Substitutions in a nanobody modelled against a MarR family transcriptional regulator

The starting design was a 122-residue nanobody (VHH) that met its target, a MarR family transcriptional regulator from an unclassified Limnohabitans, through all three CDR loops. Nothing was tested at the bench: the structures and all changes in binding came from computation. Residues are numbered sequentially along each chain, not by an antibody scheme.

Target sequence: MIADQHKIMARLVELSHWEWANLPLLKTVVGRHVYFSIVHDAIFHASGPTDRSLKQVLNHPEYTDRAVRMKLREMEDEGLITRVYNEKDKRARQIVPTAKLLDLMAKHAENTQKMLEKDFIILERQS

Starting nanobody: QVQLQESGGGLVQAGGSLRLSCAKSGRIYSFYMMGWFRQAPGKEREFVAAIDLSDGSTNYADSVKGRFTILRDKGMNTAYLQMNSLEPEDTAVYYCAASFANTLREEHYLFWGQGTQVTVSS

A model of the two together, with the target as the first chain:
Amino acid sequence: MIADQHKIMARLVELSHWEWANLPLLKTVVGRHVYFSIVHDAIFHASGPTDRSLKQVLNHPEYTDRAVRMKLREMEDEGLITRVYNEKDKRARQIVPTAKLLDLMAKHAENTQKMLEKDFIILERQS
Amino acid sequence: QVQLQESGGGLVQAGGSLRLSCAKSGRIYSFYMMGWFRQAPGKEREFVAAIDLSDGSTNYADSVKGRFTILRDKGMNTAYLQMNSLEPEDTAVYYCAASFANTLREEHYLFWGQGTQVTVSS
Repeated sequence: MIADQHKIMARLVELSHWEWANLPLLKTVVGRHVYFSIVHDAIFHASGPTDRSLKQVLNHPEYTDRAVRMKLREMEDEGLITRVYNEKDKRARQIVPTAKLLDLMAKHAENTQKMLEKDFIILERQS
Repeated sequence: QVQLQESGGGLVQAGGSLRLSCAKSGRIYSFYMMGWFRQAPGKEREFVAAIDLSDGSTNYADSVKGRFTILRDKGMNTAYLQMNSLEPEDTAVYYCAASFANTLREEHYLFWGQGTQVTVSS
């Protein structure tokens, strides 16, 4: 029990170092917020617990709209996201990941899995 | 990675019907749209039909309205294209695709199936 908690914390520290070294987007707290908001939307938006829009990403109590907009622009300029018209509301644009960002997300998940598997066997929950 | 797999293509006589299926497998992303596009020989790929996976609303190209119906299976994230009153000009490779955006523009669909041939003979 305590040994497992120690192992979990050790892997979290190692993951944090890997993220800092390999994912420049995650070096800032605003960058982490924006990245994980997009990840959340890609996994949950149509069938998940929340449906998030650009307004929801921008409306965070700890970050200014300007800081979030600057990070989104940086990501767009780096080819990580694009903005797409919403067919139901042509005045709205959806922020969507590009293939480049999806590859980055896959590398992030793969490295996390590798780190956990140093100490644990990962089993998928049935149904 | 998400994988899309079409099935149900084939040869049919004019006036006939076919039903295409598109199954999503692999890692689970929550798409807004699944759609069908087609490419006839020597032509650019064109939009056919799409369904919003959140509310079931549909969009059709004018050339197929009233003849084609896009459907979904909520439990399996499978999309279907029921094609009735087929004409020789419907002959094409039909592609299933998925998007993270509510869009009909093919450049915003990141995931594509391999395509299935539909041939409508006179």

In CDR1, Y29 lay against the target's helical residues A42 and L102, while S30 and Y32 reached the neighbouring loop around H45. In CDR2, D52 and D55 formed salt bridges with target K88. CDR3 spread from the target's L102 across the strand residues V84, Q94 and V96 to the loop at E87. Each candidate was built on the incumbent, the best design up to that point, and compared with it. All substitutions were in the nanobody.

(1) Y29R replaced the CDR1 tyrosine that rested on target A42 and L102. The substitution was predicted to diminish binding severely, and the starting design remained the incumbent. The candidate could not be placed on the target with confidence, so its contacts were unknown. A flexible, charged side chain was probably a poor substitute for an aromatic ring on this nonpolar patch.

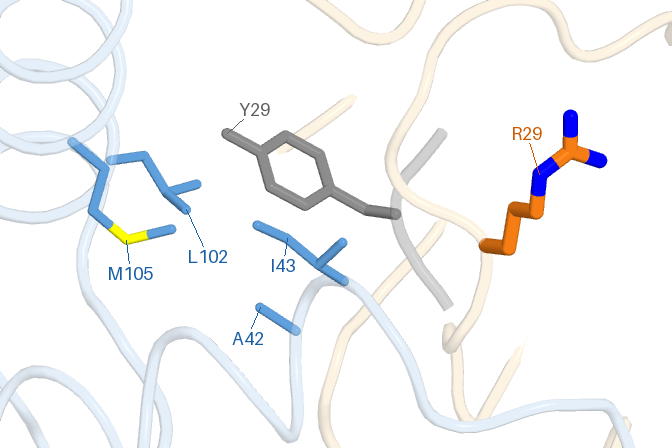
Y29R beside target A42, I43, L102 and M105, with the old side chain in gray, the new one in orange and target residues in blue. In every panel, a dashed line is a polar contact in that particular model; the text goes by what most predictions agree on, which may be fewer bonds.

(2) I28P altered a CDR1 residue that had no stable contact with the target. The predicted effect was positive, and this candidate became the incumbent. The proline made no stable contact either, but its neighbour R27 now lay against target A106 and formed a salt bridge with E110. The binder's N102 gained a hydrogen bond to target N86, while S30 lost touch with target F44 and Y32 with target Q94. Proline restricts the backbone, and it may have held CDR1 in a shape that presented R27 to the helix.

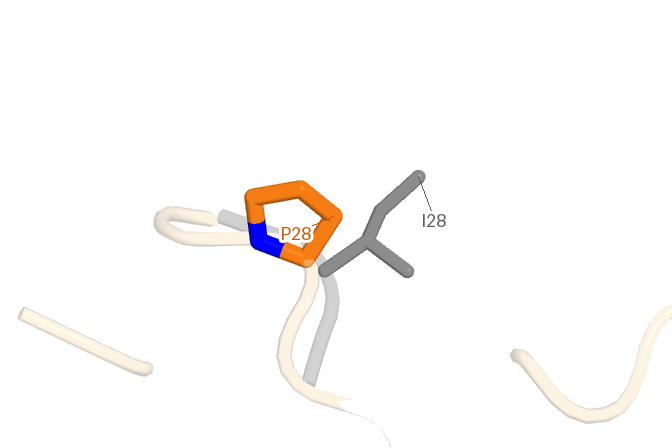
I28P, with no target residue near enough to be drawn.

(3) N102Y changed a CDR3 asparagine that hydrogen-bonded to target N86 and, through its backbone, to E87 and Q94. It was predicted to be neutral, so the incumbent was kept. The tyrosine preserved the backbone bonds, hydrogen-bonded to target H45 and lay against N86, K88 and Q94. The binder's Y32 picked up target D41 and Q94, but the bond to N86 disappeared and binder F100 lost target V96. These gains and losses may have roughly cancelled.

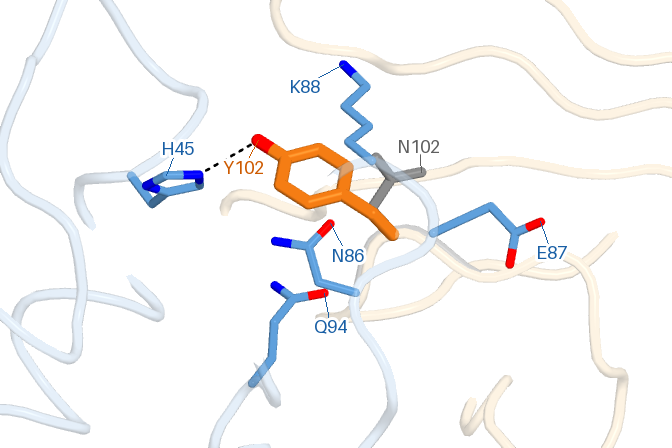
N102Y among target H45, N86, E87, K88 and Q94.

(4) Y32K+D52S+N102Y+H108N involved all three loops. Y32 had been hydrogen-bonded to the backbone of target G48, D52 paired with K88, N102 bonded to N86, E87 and Q94, and H108 in contact with V84. The candidate was predicted to bind more tightly, and all four substitutions passed into the new incumbent. K32 formed a salt bridge with target D41, whereas S52 only grazed K88. Y102 kept the backbone bonds and lay against target K88 and Q94, N108 stayed on V84, and S30 made contact with I43. The new charge pair was a plausible contributor, particularly as N102Y alone had been neutral, but no single substitution could be credited.

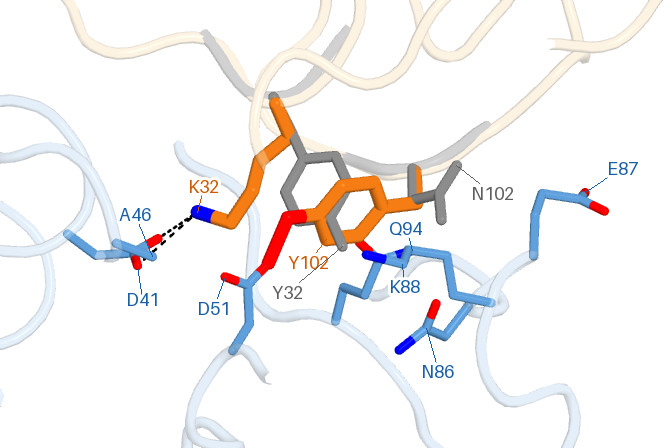
N102Y and Y32K with nearby target residues, including D41, E87, K88 and Q94.

(5) K32Q+Y102I+N108D+F111W replaced the lysine paired with target D41, the tyrosine lying along E87, K88 and Q94, and the CDR3 residues touching V84 and L102, respectively. By the model, this candidate was much less likely to bind, and it was set aside. Q32 had no salt bridge and merely brushed target A46, G48 and R52. I102 touched target P49 and kept the backbone bond to Q94 but not that to E87. D108 and W111 retained their predecessors' partners, while binder L110 lost target A99. Losing the links to both D41 and E87 may have accounted for the decline, though the four effects could not be separated.

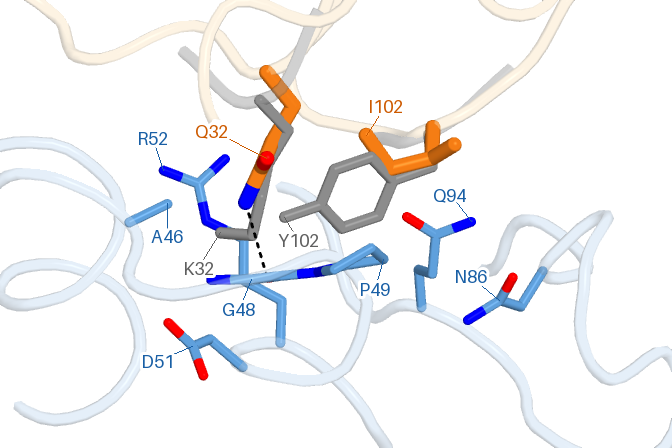
Y102I and K32Q near target A46, G48, P49, R52 and Q94.

(6) In D55N+F100S+Y102I+T103I, two of the replaced residues were peripheral: D55 scarcely reached target K88, and T103 only skimmed V84 and E87. F100, however, sat on target A42, P97 and L102, and Y102 engaged E87, K88 and Q94. The combination was predicted to be strongly deleterious and was not retained. No reliable binding arrangement emerged. Exchanging two interface rings for smaller side chains, one of them polar, probably removed much of the packing surface, although the other substitutions could have contributed.

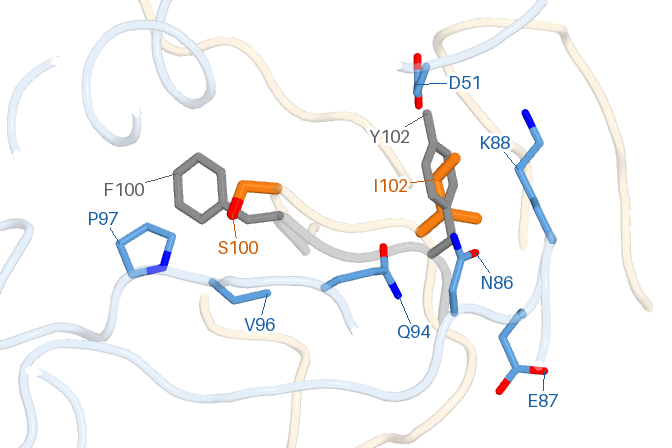
Y102I and F100S, laid onto the incumbent's pose, near target E87, K88, Q94, V96 and P97.

(7) F100W enlarged the CDR3 ring seated on target A42, P97 and L102. A large loss of binding was predicted, and the incumbent stood. The tryptophan kept all those partners and added a hydrogen bond to the backbone of A42. In CDR1, however, R27 lost target A106 and E110, and Y29 lost target L102. The bulkier ring apparently displaced the adjacent loop, at a cost that its new bond did not repay.

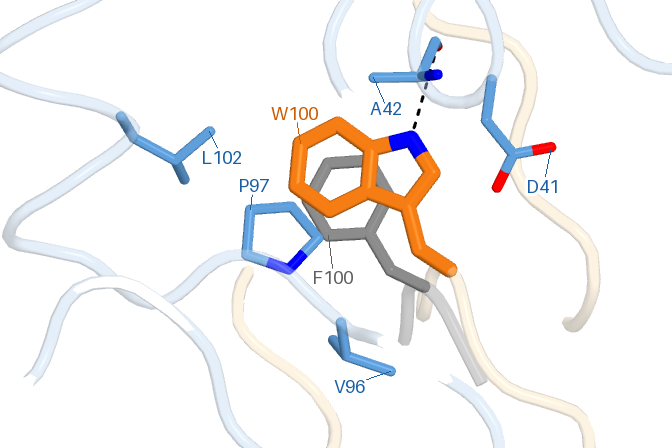
F100W beside target D41, A42, V96, P97 and L102.

(8) P28D+S30E+F31V+N108D combined three CDR1 substitutions with one in CDR3. P28 and F31 had no lasting target contacts, and N108 touched V84. S30 made a backbone-to-backbone bond with target A42, lay against I43 and H45, and hydrogen-bonded to H45. The predicted effect was negative, leaving the incumbent in place. E30 kept those interactions and added target F44, D108 stayed on V84, and D28 and V31 made no stable contact. The contacts thus offered no explanation. Removal of the proline, or added negative charge facing a target with acidic residues such as D41, might have been responsible.

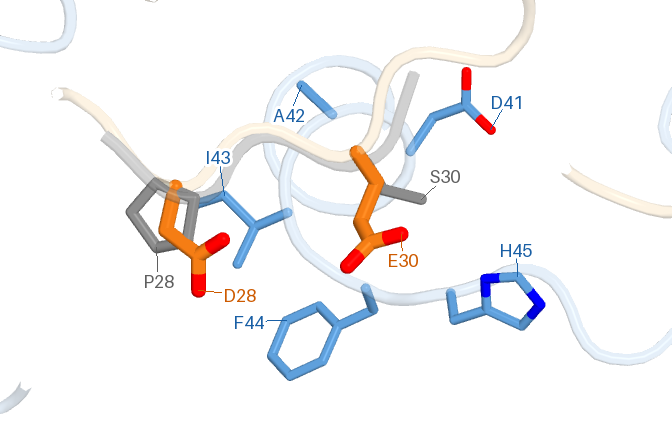
S30E and P28D with target residues D41 to H45.

(9) S30L exchanged only the serine lying against target A42, I43 and H45. The candidate was predicted to bind more weakly and was dropped. Leucine preserved the backbone bond to A42 and extended the packing to F44, but lost the hydrogen bond to H45. A small polar residue seemed to suit this turn of the target better than extra hydrophobic surface did.

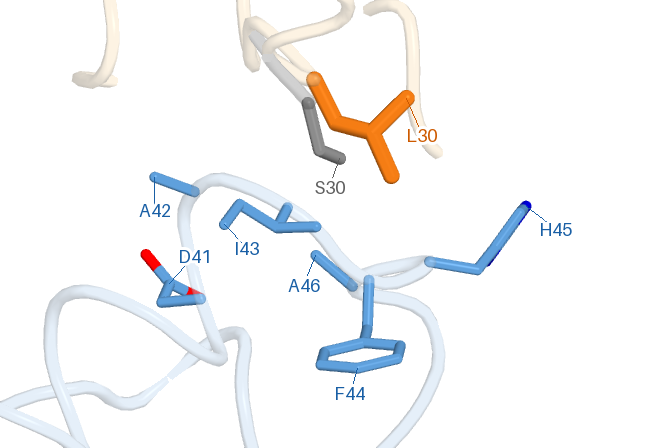
S30L alongside target residues D41 to A46.

(10) R27Y replaced the CDR1 arginine that lay on target A106 and paired with E110. It was predicted to diminish binding, so arginine was kept. The tyrosine turned to target I43 instead, and binder S30 lost its contacts with I43 and H45, including the hydrogen bond to the latter. An uncharged ring could not form the salt bridge, and it may also have intruded on the surface that S30 had used.

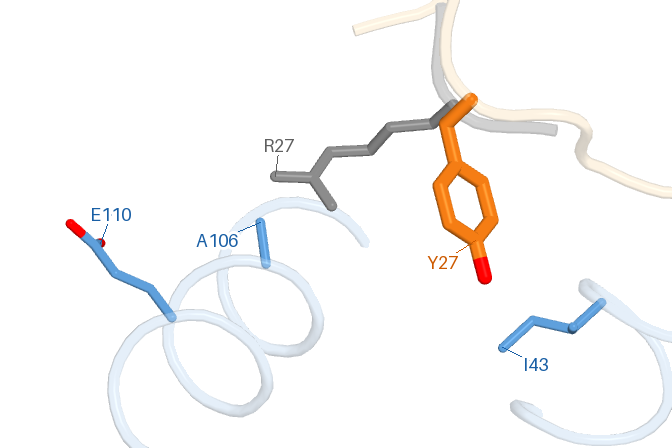
R27Y with target I43, A106 and E110.

(11) S30L+K32W+S52G+L110F altered the serine bonded to target A42 and H45, the lysine paired with D41, the serine at the fringe of K88, and the leucine resting on A99. The model judged this candidate far less likely to bind, and the incumbent was unchanged. No dependable pose was found. S30L had been unfavorable alone, and the larger decline suggested further harm from the other substitutions, perhaps through loss of the D41 salt bridge or crowding by the new rings.

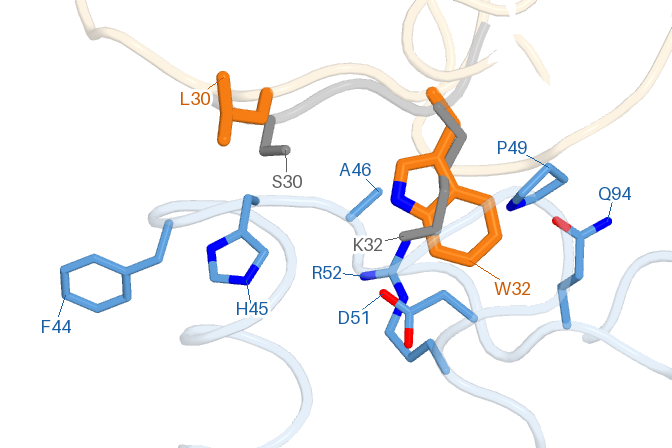
S30L and K32W near target F44, H45, A46, P49, D51, R52 and Q94.

(12) F100I put a branched aliphatic side chain in place of the ring on target A42, P97 and L102. The predicted effect was strongly negative, and the substitution was discarded. Isoleucine kept P97 and L102 and reached V96, but no longer touched A42. New contacts from binder Y29 to target I43, S30 to the F44 backbone and A101 to V96 did not compensate. Together with the tryptophan result, this suggested that the site required the size and flat shape of phenylalanine, beyond hydrophobicity alone.

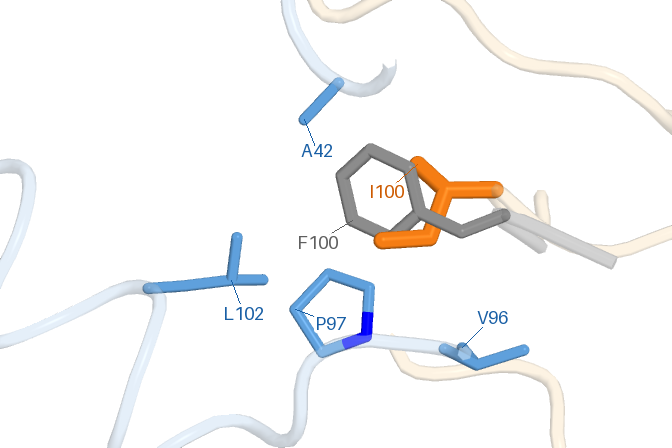
F100I beside target A42, V96, P97 and L102.

(13) R27K+S30H+Y102S+L104A changed the arginine at target A106 and E110, the serine at A42, I43 and H45, the tyrosine at E87, K88 and Q94, and a CDR3 leucine that hardly reached E87. The candidate was predicted to bind much more weakly and was not carried forward. K27, although still positive, made no stable contact. H30 kept the bond to target A42, spread across I43 to A46 and bonded to the I43 backbone, but no longer to H45. S102 retained only its backbone bond to target Q94, A104 gained a backbone bond to E87, and L110 lost A99. The missing salt bridge and tyrosine packing were likely causes, though neither was isolated here.

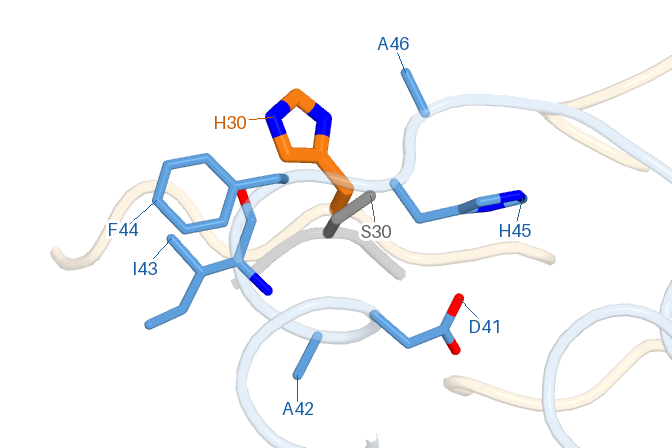
S30H alongside target residues D41 to A46.

(14) Y29F removed the hydroxyl from the ring lying on target A42 and L102. This was predicted to be deleterious, and tyrosine was retained. Phenylalanine touched the same residues, yet binder R27 lost its salt bridge to target E110 and L110 lost target A99. The hydroxyl had shown no hydrogen bond to the target, so its role was unclear; it may have helped to position the loop.

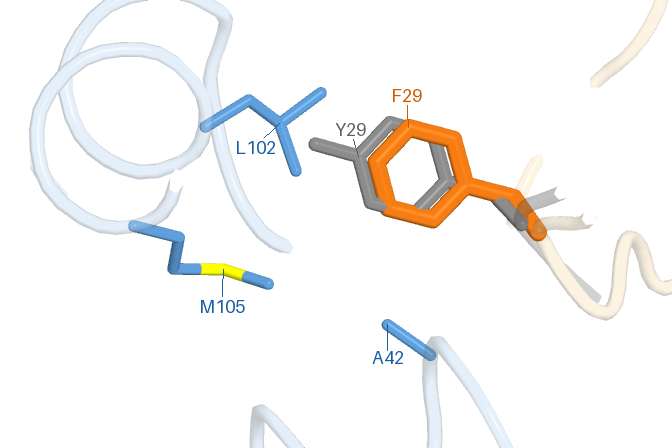
Y29F beside target A42, L102 and M105.

(15) L104V shortened the CDR3 leucine that only glanced off target E87. Predicted binding was essentially unchanged, and the incumbent was kept. Valine made no stable contact with the target, consistent with a side chain at the edge of the interface that contributed little.

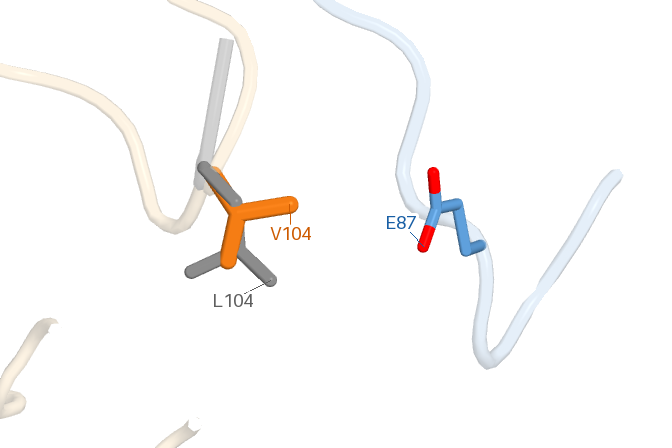
L104V near target E87.

The best design overall was candidate 4, which carried I28P+Y32K+D52S+N102Y+H108N relative to the start. It was predicted to bind far better than the starting nanobody, although its modelled interface was only moderately certain.

Final nanobody: QVQLQESGGGLVQAGGSLRLSCAKSGRPYSFKMMGWFRQAPGKEREFVAAISLSDGSTNYADSVKGRFTILRDKGMNTAYLQMNSLEPEDTAVYYCAASFAYTLREENYLFWGQGTQVTVSS

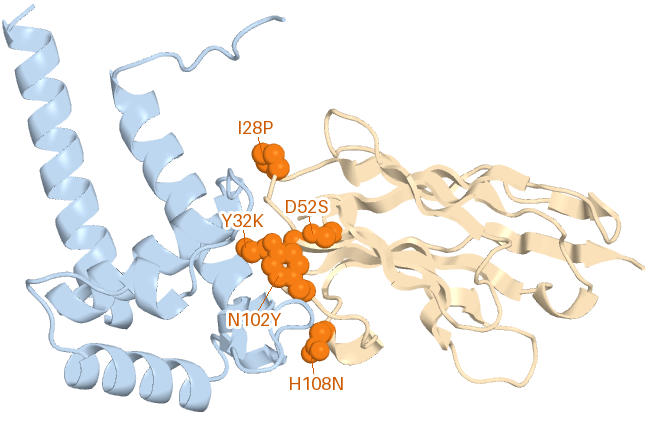
The final complex, with the target in pale blue, the nanobody in pale orange and the side chains that differ from the start as orange spheres.

For this target, the predictions favored an aromatic core on the nonpolar surface formed by A42, P97 and L102, with tyrosine at binder position 29 and phenylalanine at 100. Position 100 tolerated neither a larger ring nor a branched chain, and position 29 neither a charge nor the loss of its hydroxyl. Around this core, they favored arginine at 27 to meet target E110, proline at 28, probably to shape the loop, and a small polar serine at 30 against target A42 and H45. Lysine at 32, opposite target D41, was also favored, though only in combination with other substitutions. At binder position 102, asparagine and tyrosine performed alike and both kept the backbone bonds to target E87 and Q94; isoleucine and serine appeared only in much poorer combinations. Position 104 accepted valine, and the salt bridges from CDR2 to target K88 appeared dispensable. The changes to avoid were added bulk at 30, reshaping of the two core rings, and substitutions that gained local contacts while pulling CDR1 away from the target's helices.